# Reviewing a minibinder against immunity protein 53

The target is immunity protein 53 of a polymorphic toxin system from Actinomycetes.

Target sequence: MIRFDLAEFAAAVHRCAPRWERAGIRWTLTFGPEYDKPAAWVDCETGDSTGHLIVWTSGEAELDTADLTTGIVHPTHYDLTGPQELHTCLDELTNRLTGTV

Starting binder sequence: MSEEEAVKRIFKELKKKLKRKIEEAYSKGIPPVGFFYLIGLVAARQPGKDLKSVYERLEEAFEEGVEKGEFDYEKLDELFDELIEILEQ

A model of the two together, with the target as the first chain:
């Protein structure tokens, strides 16, 4: 398992930010406390939904979204093998927030 | 449905899935924190409700479980019930 660089996660989030902002998505990037297993996450919010994508340096990621019009929670787990797969996770987050399939 | 009703449904679903979610996280070698962060985000959508003290206690109980590797599911269930009860008022 490659050790995942949280700075690369942050860069990927910032590449998504213009699209999010044009779509009215509010977002916040956080780096977690220094534990045995460091992580970073992005929180996104629209009028109709909220989402949380967390990535650990060991390559796991979890996407959790909640639809505030239906009450449906949608969890997804990823085992990232490289930084290219960050694009996949972030696209899925974006699609859920904008209502795109 | 109203956002308040959607939030109640979300909390009931998260309560129902709590143990499975924690067990899945540990089977994957990660702490079950993503589940918890969603609770806080959803609770923040209800600013006219006094949910803050309850989800801070839920956070404390959850962090304690992460640190020890063992969760007090009865306490967590009770705290979820408190969140839901506040929304039903």
């Amino acid at each position: 398992m490659i050790r995942f660089d949280l700075a690369e996660f942050a860069a990927a989030v910032h590449r998504c930010a213009p699209r999010w902002e044009r779509a009215g998505i509010r977002w916040t990037l956080t780096f977690g406390p220094e534990y045995d297993k460091p992580a970073a996450w992005v929180d996104c919010e629209t009028g109709d939904s909220t989402g949380h994508l967390i990535v650990w340096t060991s390559g796991e990621a979890e996407l959790d979204t909640a639809d505030l019009t239906t009450g449906i929670v949608h969890p997804t787990h990823y085992d990232l093998t490289g930084p290219q797969e960050l694009h996949t996770c972030l696209d899925e987050l974006t699609n859920r927030l904008t209502g795109t399939v | 449905m109203s956002e308040e009703e959607a939030v109640k449904r979300i909390f009931k679903e998260l309560k129902k899935k709590l143990k499975r979610k924690i067990e899945e996280a540990y089977s994957k070698g990660i702490p079950p924190v993503g589940f918890f962060y969603l609770i806080g985000l959803v609770a923040a959508r209800q600013p006219g409700k006094d949910l803050k003290s309850v989800y801070e206690r839920l956070e404390e109980a959850f962090e304690e479980g992460v640190e020890k590797g063992e969760f007090d599911y009865e306490k967590l269930d009770e705290l979820f019930d408190e969140l839901i009860e506040i929304l039903e008022q």

All structures and effects on binding described here are computed predictions, not laboratory measurements.

## Helix 3 and the helix 2 arginine

The first variant makes the mutation V66I in binder helix 3, where the valine has no consistent contact with the target. V66I is predicted to be roughly binding-neutral. The isoleucine reaches target Y35, but that contact seems to add little, and the starting design remains the baseline.

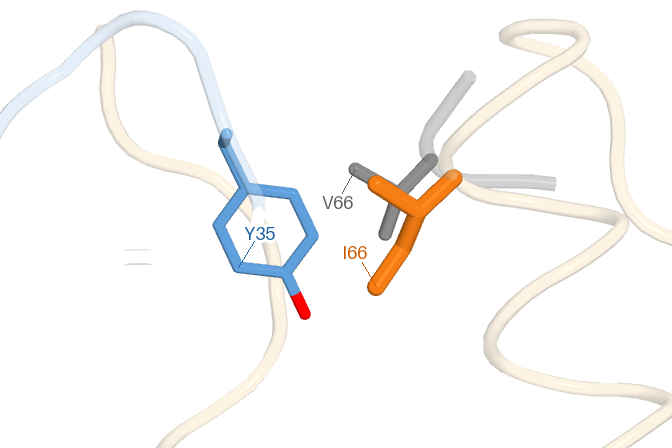
V66I beside target Y35, with the old side chain in gray, the new one in orange and target residues in blue. Each close-up shows one of several predicted models, with close polar atoms joined by dashes; some don't hold up in repeat predictions, and the text doesn't count them.

R45Y replaces a helix 2 arginine that lies against target E45 and L68, forms a salt bridge with E45 and hydrogen-bonds to the backbone of T46, G47 and S49. There is reason to expect that R45Y makes binding much weaker. The binder can no longer be placed reliably on the target, probably because tyrosine supplies neither the positive charge nor the several hydrogen-bond donors of arginine. R45 stays.

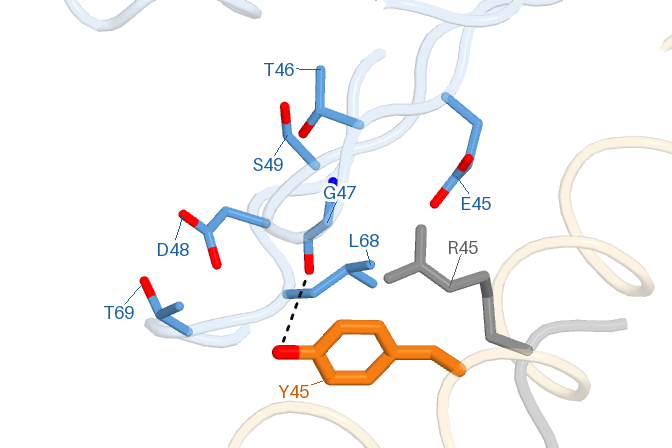
R45Y among target E45, T46, G47, D48, S49, L68 and T69.

## Helix 1 and the adjoining loop

E3D/L14P changes two helix 1 residues: E3, which grazes target G47 and L68, and L14, which rests on target V73. Relative to the baseline, E3D/L14P is predicted to give a much poorer binder. No dependable binding arrangement emerges. Proline within a helix is the likelier cause, since it cannot donate a backbone hydrogen bond, but the mutations are not tested separately. Neither is kept.

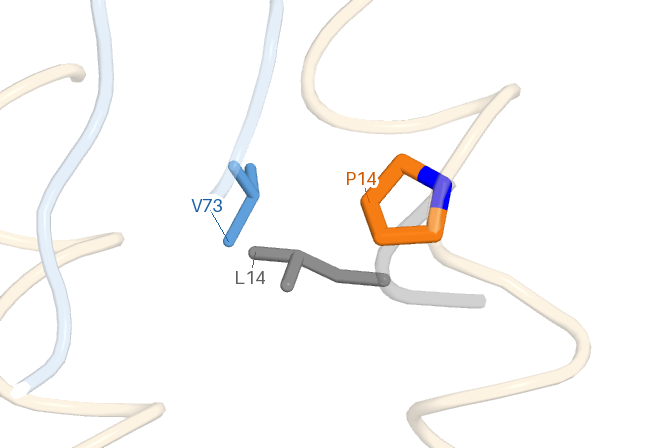
L14P near target V73, with the variant superimposed on the earlier design's pose.

In I10D/G29W, the original isoleucine contacts target G71 and V73, while the backbone of the loop glycine hydrogen-bonds to target K37. The pair is a large predicted loss for binding and is dropped. The binder's position becomes uncertain. Burying a charge at position 10 or crowding the turn at position 29 could each be responsible.

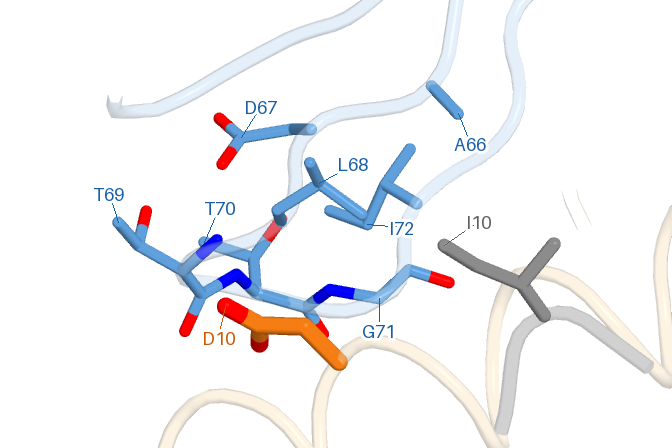
I10D beside the target stretch from A66 to I72.

E13Q/K28R alters helix 1 at E13, which has no lasting target contact, and K28, which leans on target H77. There is reason to expect that E13Q/K28R makes binding stronger. Binder Q13 hydrogen-bonds to the backbone of target G71 and V73 and rests against V73, while R28 keeps the H77 contact and adds a salt bridge to target E62. Binder I10 also gains target A66. Either new polar interaction could account for the improvement, as could the removal of a negative charge near an acidic surface. Both mutations enter the baseline.

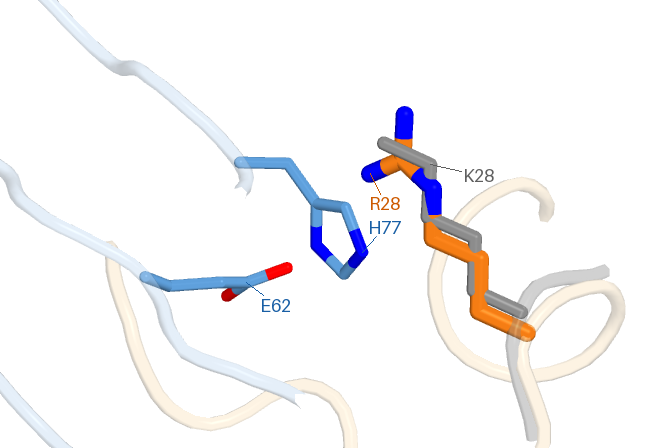
K28R with target E62 and H77.

## Packing and polar contacts along both helices

L41F enlarges a helix 2 leucine that sits against target D43 and T50. Relative to the baseline, L41F makes a much poorer binder in the prediction. The phenylalanine retains only T50, while binder P31 loses target W56 and binder R45 loses its bond to the target S49 backbone. These scattered losses suggest that the ring fits badly and shifts the binder. Leucine is retained.

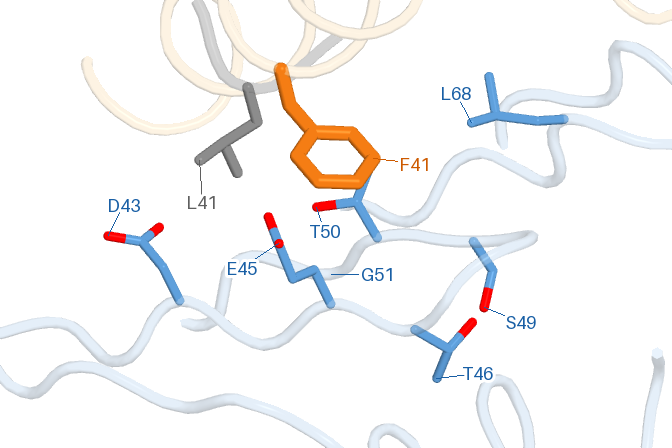
L41F among target D43, E45, T46, S49, T50, G51 and L68.

R28K/V33R restores lysine where arginine engages target E62 and H77, and replaces a loop valine that brushes target I54 and W56. The combination is a predicted loss for binding. Binder K28 keeps H77 but lacks the E62 salt bridge, and R33 forms a bridge with target D36. The new bridge may not repay the old one, though the effects cannot be separated. The baseline is unchanged.

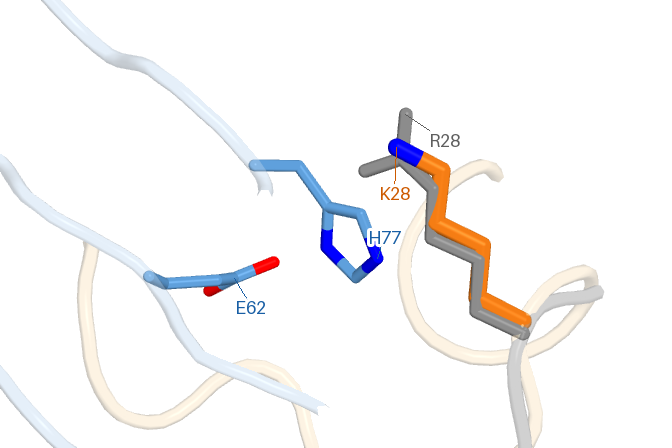
R28K with target E62 and H77.

A6V adds bulk to a helix 1 alanine in contact with target L68. There is reason to expect that A6V makes binding much weaker. Valine touches both L68 and T69, but binder M1, R9 and I10 lose their packing against target T70, G71 and A66, respectively. A small side chain probably lets the helix approach this target loop closely, and A6 stays.

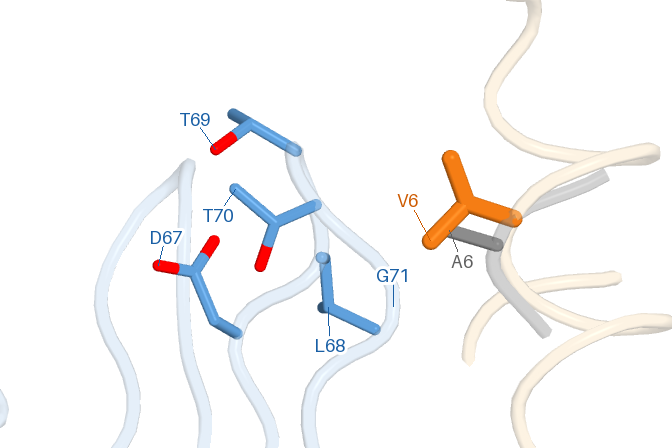
A6V against target D67, L68, T69, T70 and G71.

A25N changes an alanine further along helix 1 that makes no regular contact with the target. Relative to the baseline, A25N is predicted to give a much better binder. The asparagine hydrogen-bonds to target E62. Nearby, binder P31 takes over the packing against target K37 from I30, and binder L38 loses target T65. The likely benefit is an extra donor for a carboxylate that binder R28 already engages, from a position that had no contact to sacrifice. A25N joins the baseline.

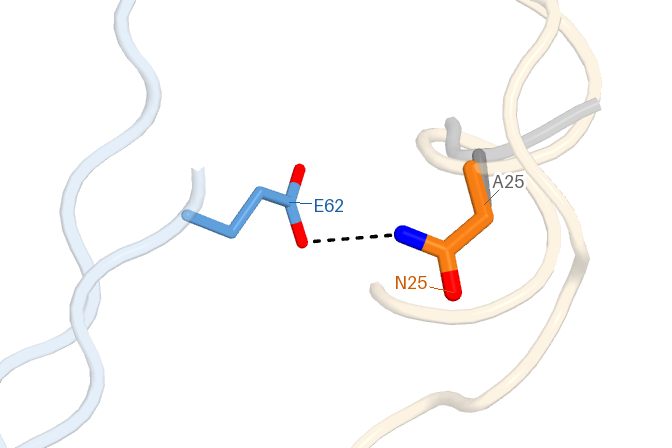
A25N beside target E62.

Y37L replaces a helix 2 tyrosine lying against target W41 and H52. Y37L is a computed loss for binding and is set aside. Leucine keeps only W41. Binder V33, G34 and L41 pick up contacts with target I54, H52 and G51, respectively, but binder I10 loses target A66 and Q13 loses its hold on target V73. The broad tyrosine ring seems better suited to spanning two aromatic neighbors.

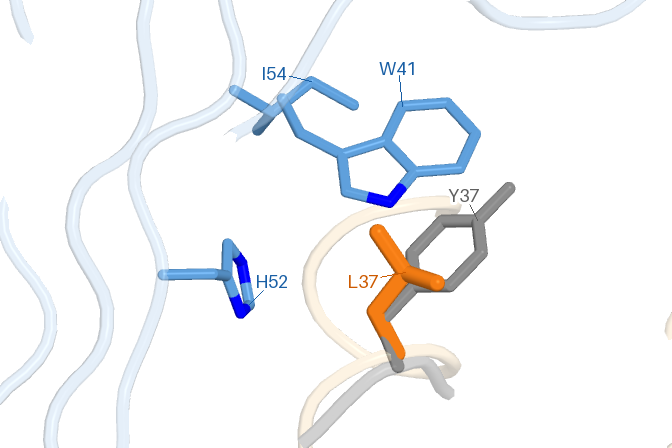
Y37L with target W41, H52 and I54.

I10F/K21I changes I10, which contacts target A66, G71 and V73, and K21, which forms salt bridges with target E62 and D64. There is reason to expect that I10F/K21I makes binding much weaker. The prediction yields no trustworthy placement. Phenylalanine may be too large for its site, and isoleucine cannot pair with the two carboxylates, so either could be the cause. Both are discarded.

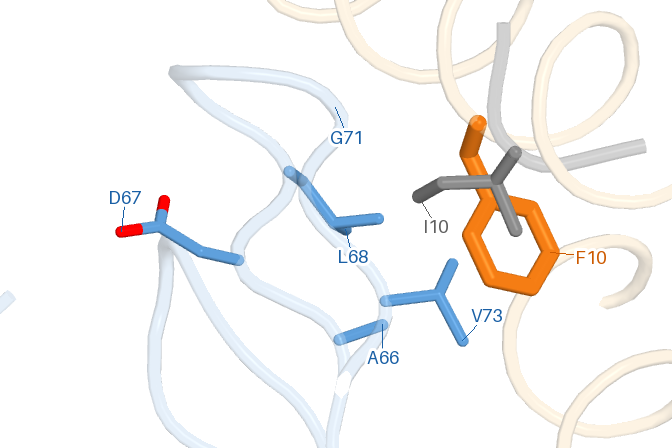
I10F among target A66, D67, L68, G71 and V73.

## The loop before helix 2

V33I lengthens a loop valine that has no persistent target contact in the current baseline. Relative to that baseline, V33I is expected to give a poorer binder. Isoleucine reaches target I54 and W56, while binder F35 loses target D64. Making room for the new contacts may displace the loop from a more useful position. V33 stays.

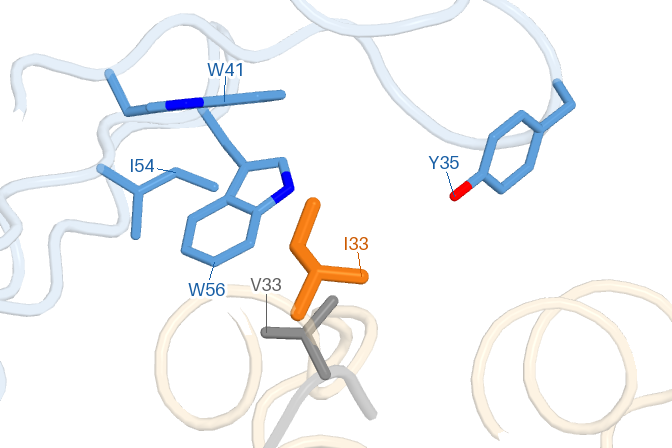
V33I with target Y35, W41, I54 and W56.

F35M replaces that loop phenylalanine, which rests on target D64 and P75. F35M is a large predicted loss for binding. Methionine only skims D64. The salt bridge from binder R28 to target E62 disappears, as do the contacts of binder P31 with target K37 and binder L41 with target T50, although binder E3 and V33 gain some packing. The rigid ring may brace the loop in a way that a flexible chain cannot. F35 is retained.

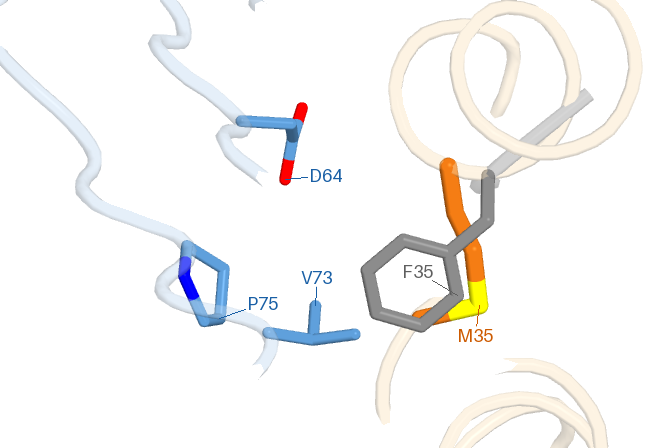
F35M with target D64, V73 and P75.

## The start of helix 1

E3R reverses the charge of a residue that only grazes target G47 and L68. There is reason to expect that E3R makes binding weaker. Yet the arginine hydrogen-bonds to the backbone of both residues, lies against L68 and forms a salt bridge with target D48. Binder A6 and L38 also gain contacts, while P31 loses target K37. The contacts do not explain this outcome, and the mutation is not kept.

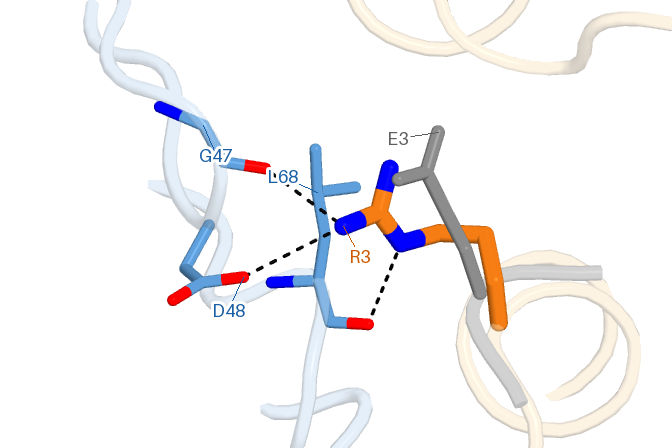
E3R with target G47, D48 and L68.

E3V puts a branched, nonpolar residue in place of the same lightly contacting glutamate. Relative to the baseline, E3V is predicted to give a poorer binder. Valine hardly reaches target L68, and the packing against target K37 passes from binder P31 back to I30. Since both arginine and valine fall short, glutamate may serve the binder itself, as negative charge often stabilizes the start of a helix. E3 stays.

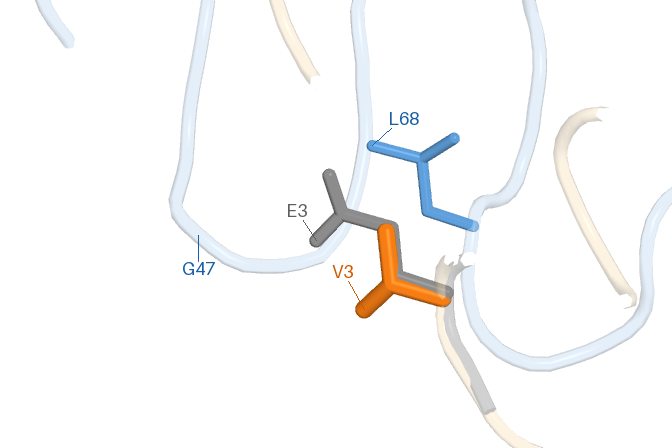
E3V with target G47 and L68.

## Helix 2 and its flanking loops

V33I/Q46I changes a loop residue on each side of helix 2, neither in sustained contact with the target. The pair is a large predicted loss for binding and is dropped. Binder I33 again meets target I54 and W56, F35 again loses target D64, and P31 now loses target K37. The loss exceeds that of V33I alone, which points to an added cost from Q46I. Binder I46 still makes no consistent target contact, so the reason is unclear.

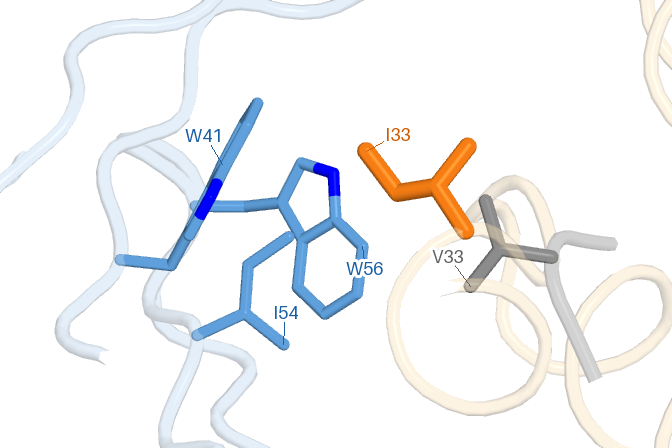
V33I, from the double mutant, with target W41, I54 and W56.

Y37N substitutes a small amide for the tyrosine that spans target W41 and H52. There is reason to expect that Y37N makes binding much weaker. Asparagine touches and hydrogen-bonds to H52 but gives up W41, and binder P31, F35 and L41 each lose a contact. Together with Y37L, this suggests that the position needs to cover both target rings. Y37 remains.

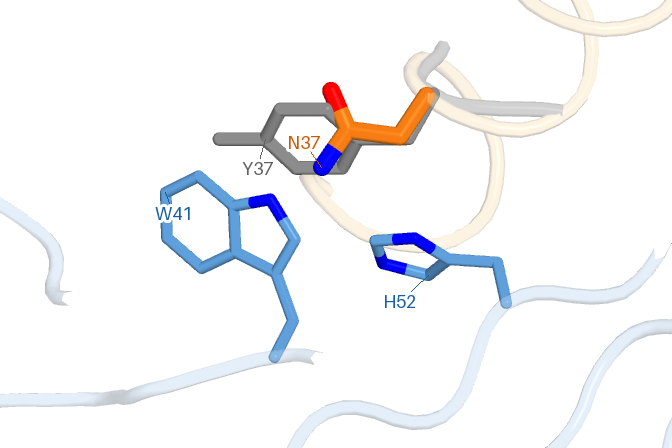
Y37N with target W41 and H52.

R45N shortens the arginine that contacts target E45 and L68, pairs with the charge of E45 and hydrogen-bonds to the backbone of T46 and G47. Relative to the baseline, R45N is predicted to give a much poorer binder. Asparagine keeps L68 and hydrogen-bonds to E45, but the salt bridge and backbone bonds are gone, and new packing by binder A6, I10 and L38 does not make up for them. As with R45Y, arginine's charge and far-reaching donors appear hard to replace, and R45 stays.

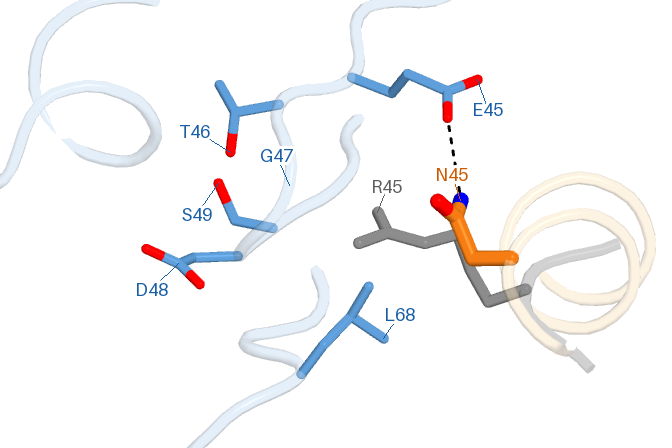
R45N among target E45, T46, G47, D48, S49 and L68.

## The interface as a whole

The best design carries E13Q/A25N/K28R. It is predicted to bind much better than the starting design, and its interface is modelled with confidence.

Final binder sequence: MSEEEAVKRIFKQLKKKLKRKIEENYSRGIPPVGFFYLIGLVAARQPGKDLKSVYERLEEAFEEGVEKGEFDYEKLDELFDELIEILEQ

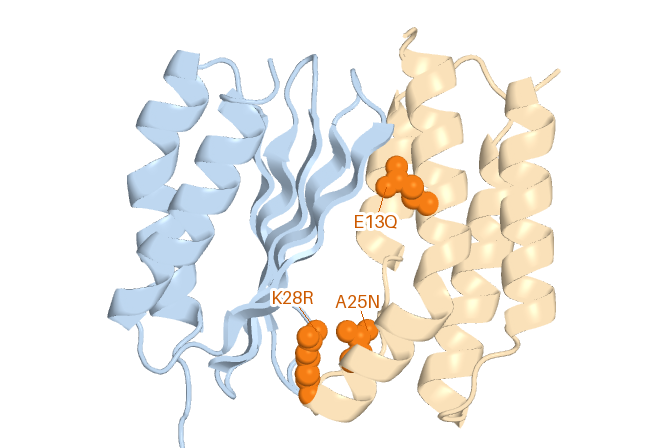
The final complex, with the target in pale blue, the binder in pale orange and the side chains that differ from the start as orange spheres.

The predictions favor positive charges and hydrogen-bond donors facing target E62 and D64. Binder K21 pairs with both, while N25 and R28 converge on E62. Of the retained mutations, only A25N shows its benefit in isolation. Binder Q13, which bonds to the backbone of target G71 and V73, is favored in combination with R28. On helix 2, position 45 favors arginine to engage target E45 and the adjacent loop backbone.

The packing positions appear to need a close match in size: alanine at binder position 6, leucine at 41, and aromatic rings at 35 and 37, the latter spanning target W41 and H52. Binder I10 and L14 cover target V73, and G29, I30 and P31 lie across target K37 and W56. These seem worth preserving, although positions 10, 14 and 29 are changed only in double mutants, and 30 and 31 are untested.

The predictions argue against extra bulk at binder positions 6, 33 and 41, against removing the rings at 35 and 37 or the charges at 3 and 45, and probably against proline within helix 1 or isoleucine at 46. New contacts alone are a poor guide, because several variants gain them while losing established contacts elsewhere and are predicted to bind more weakly.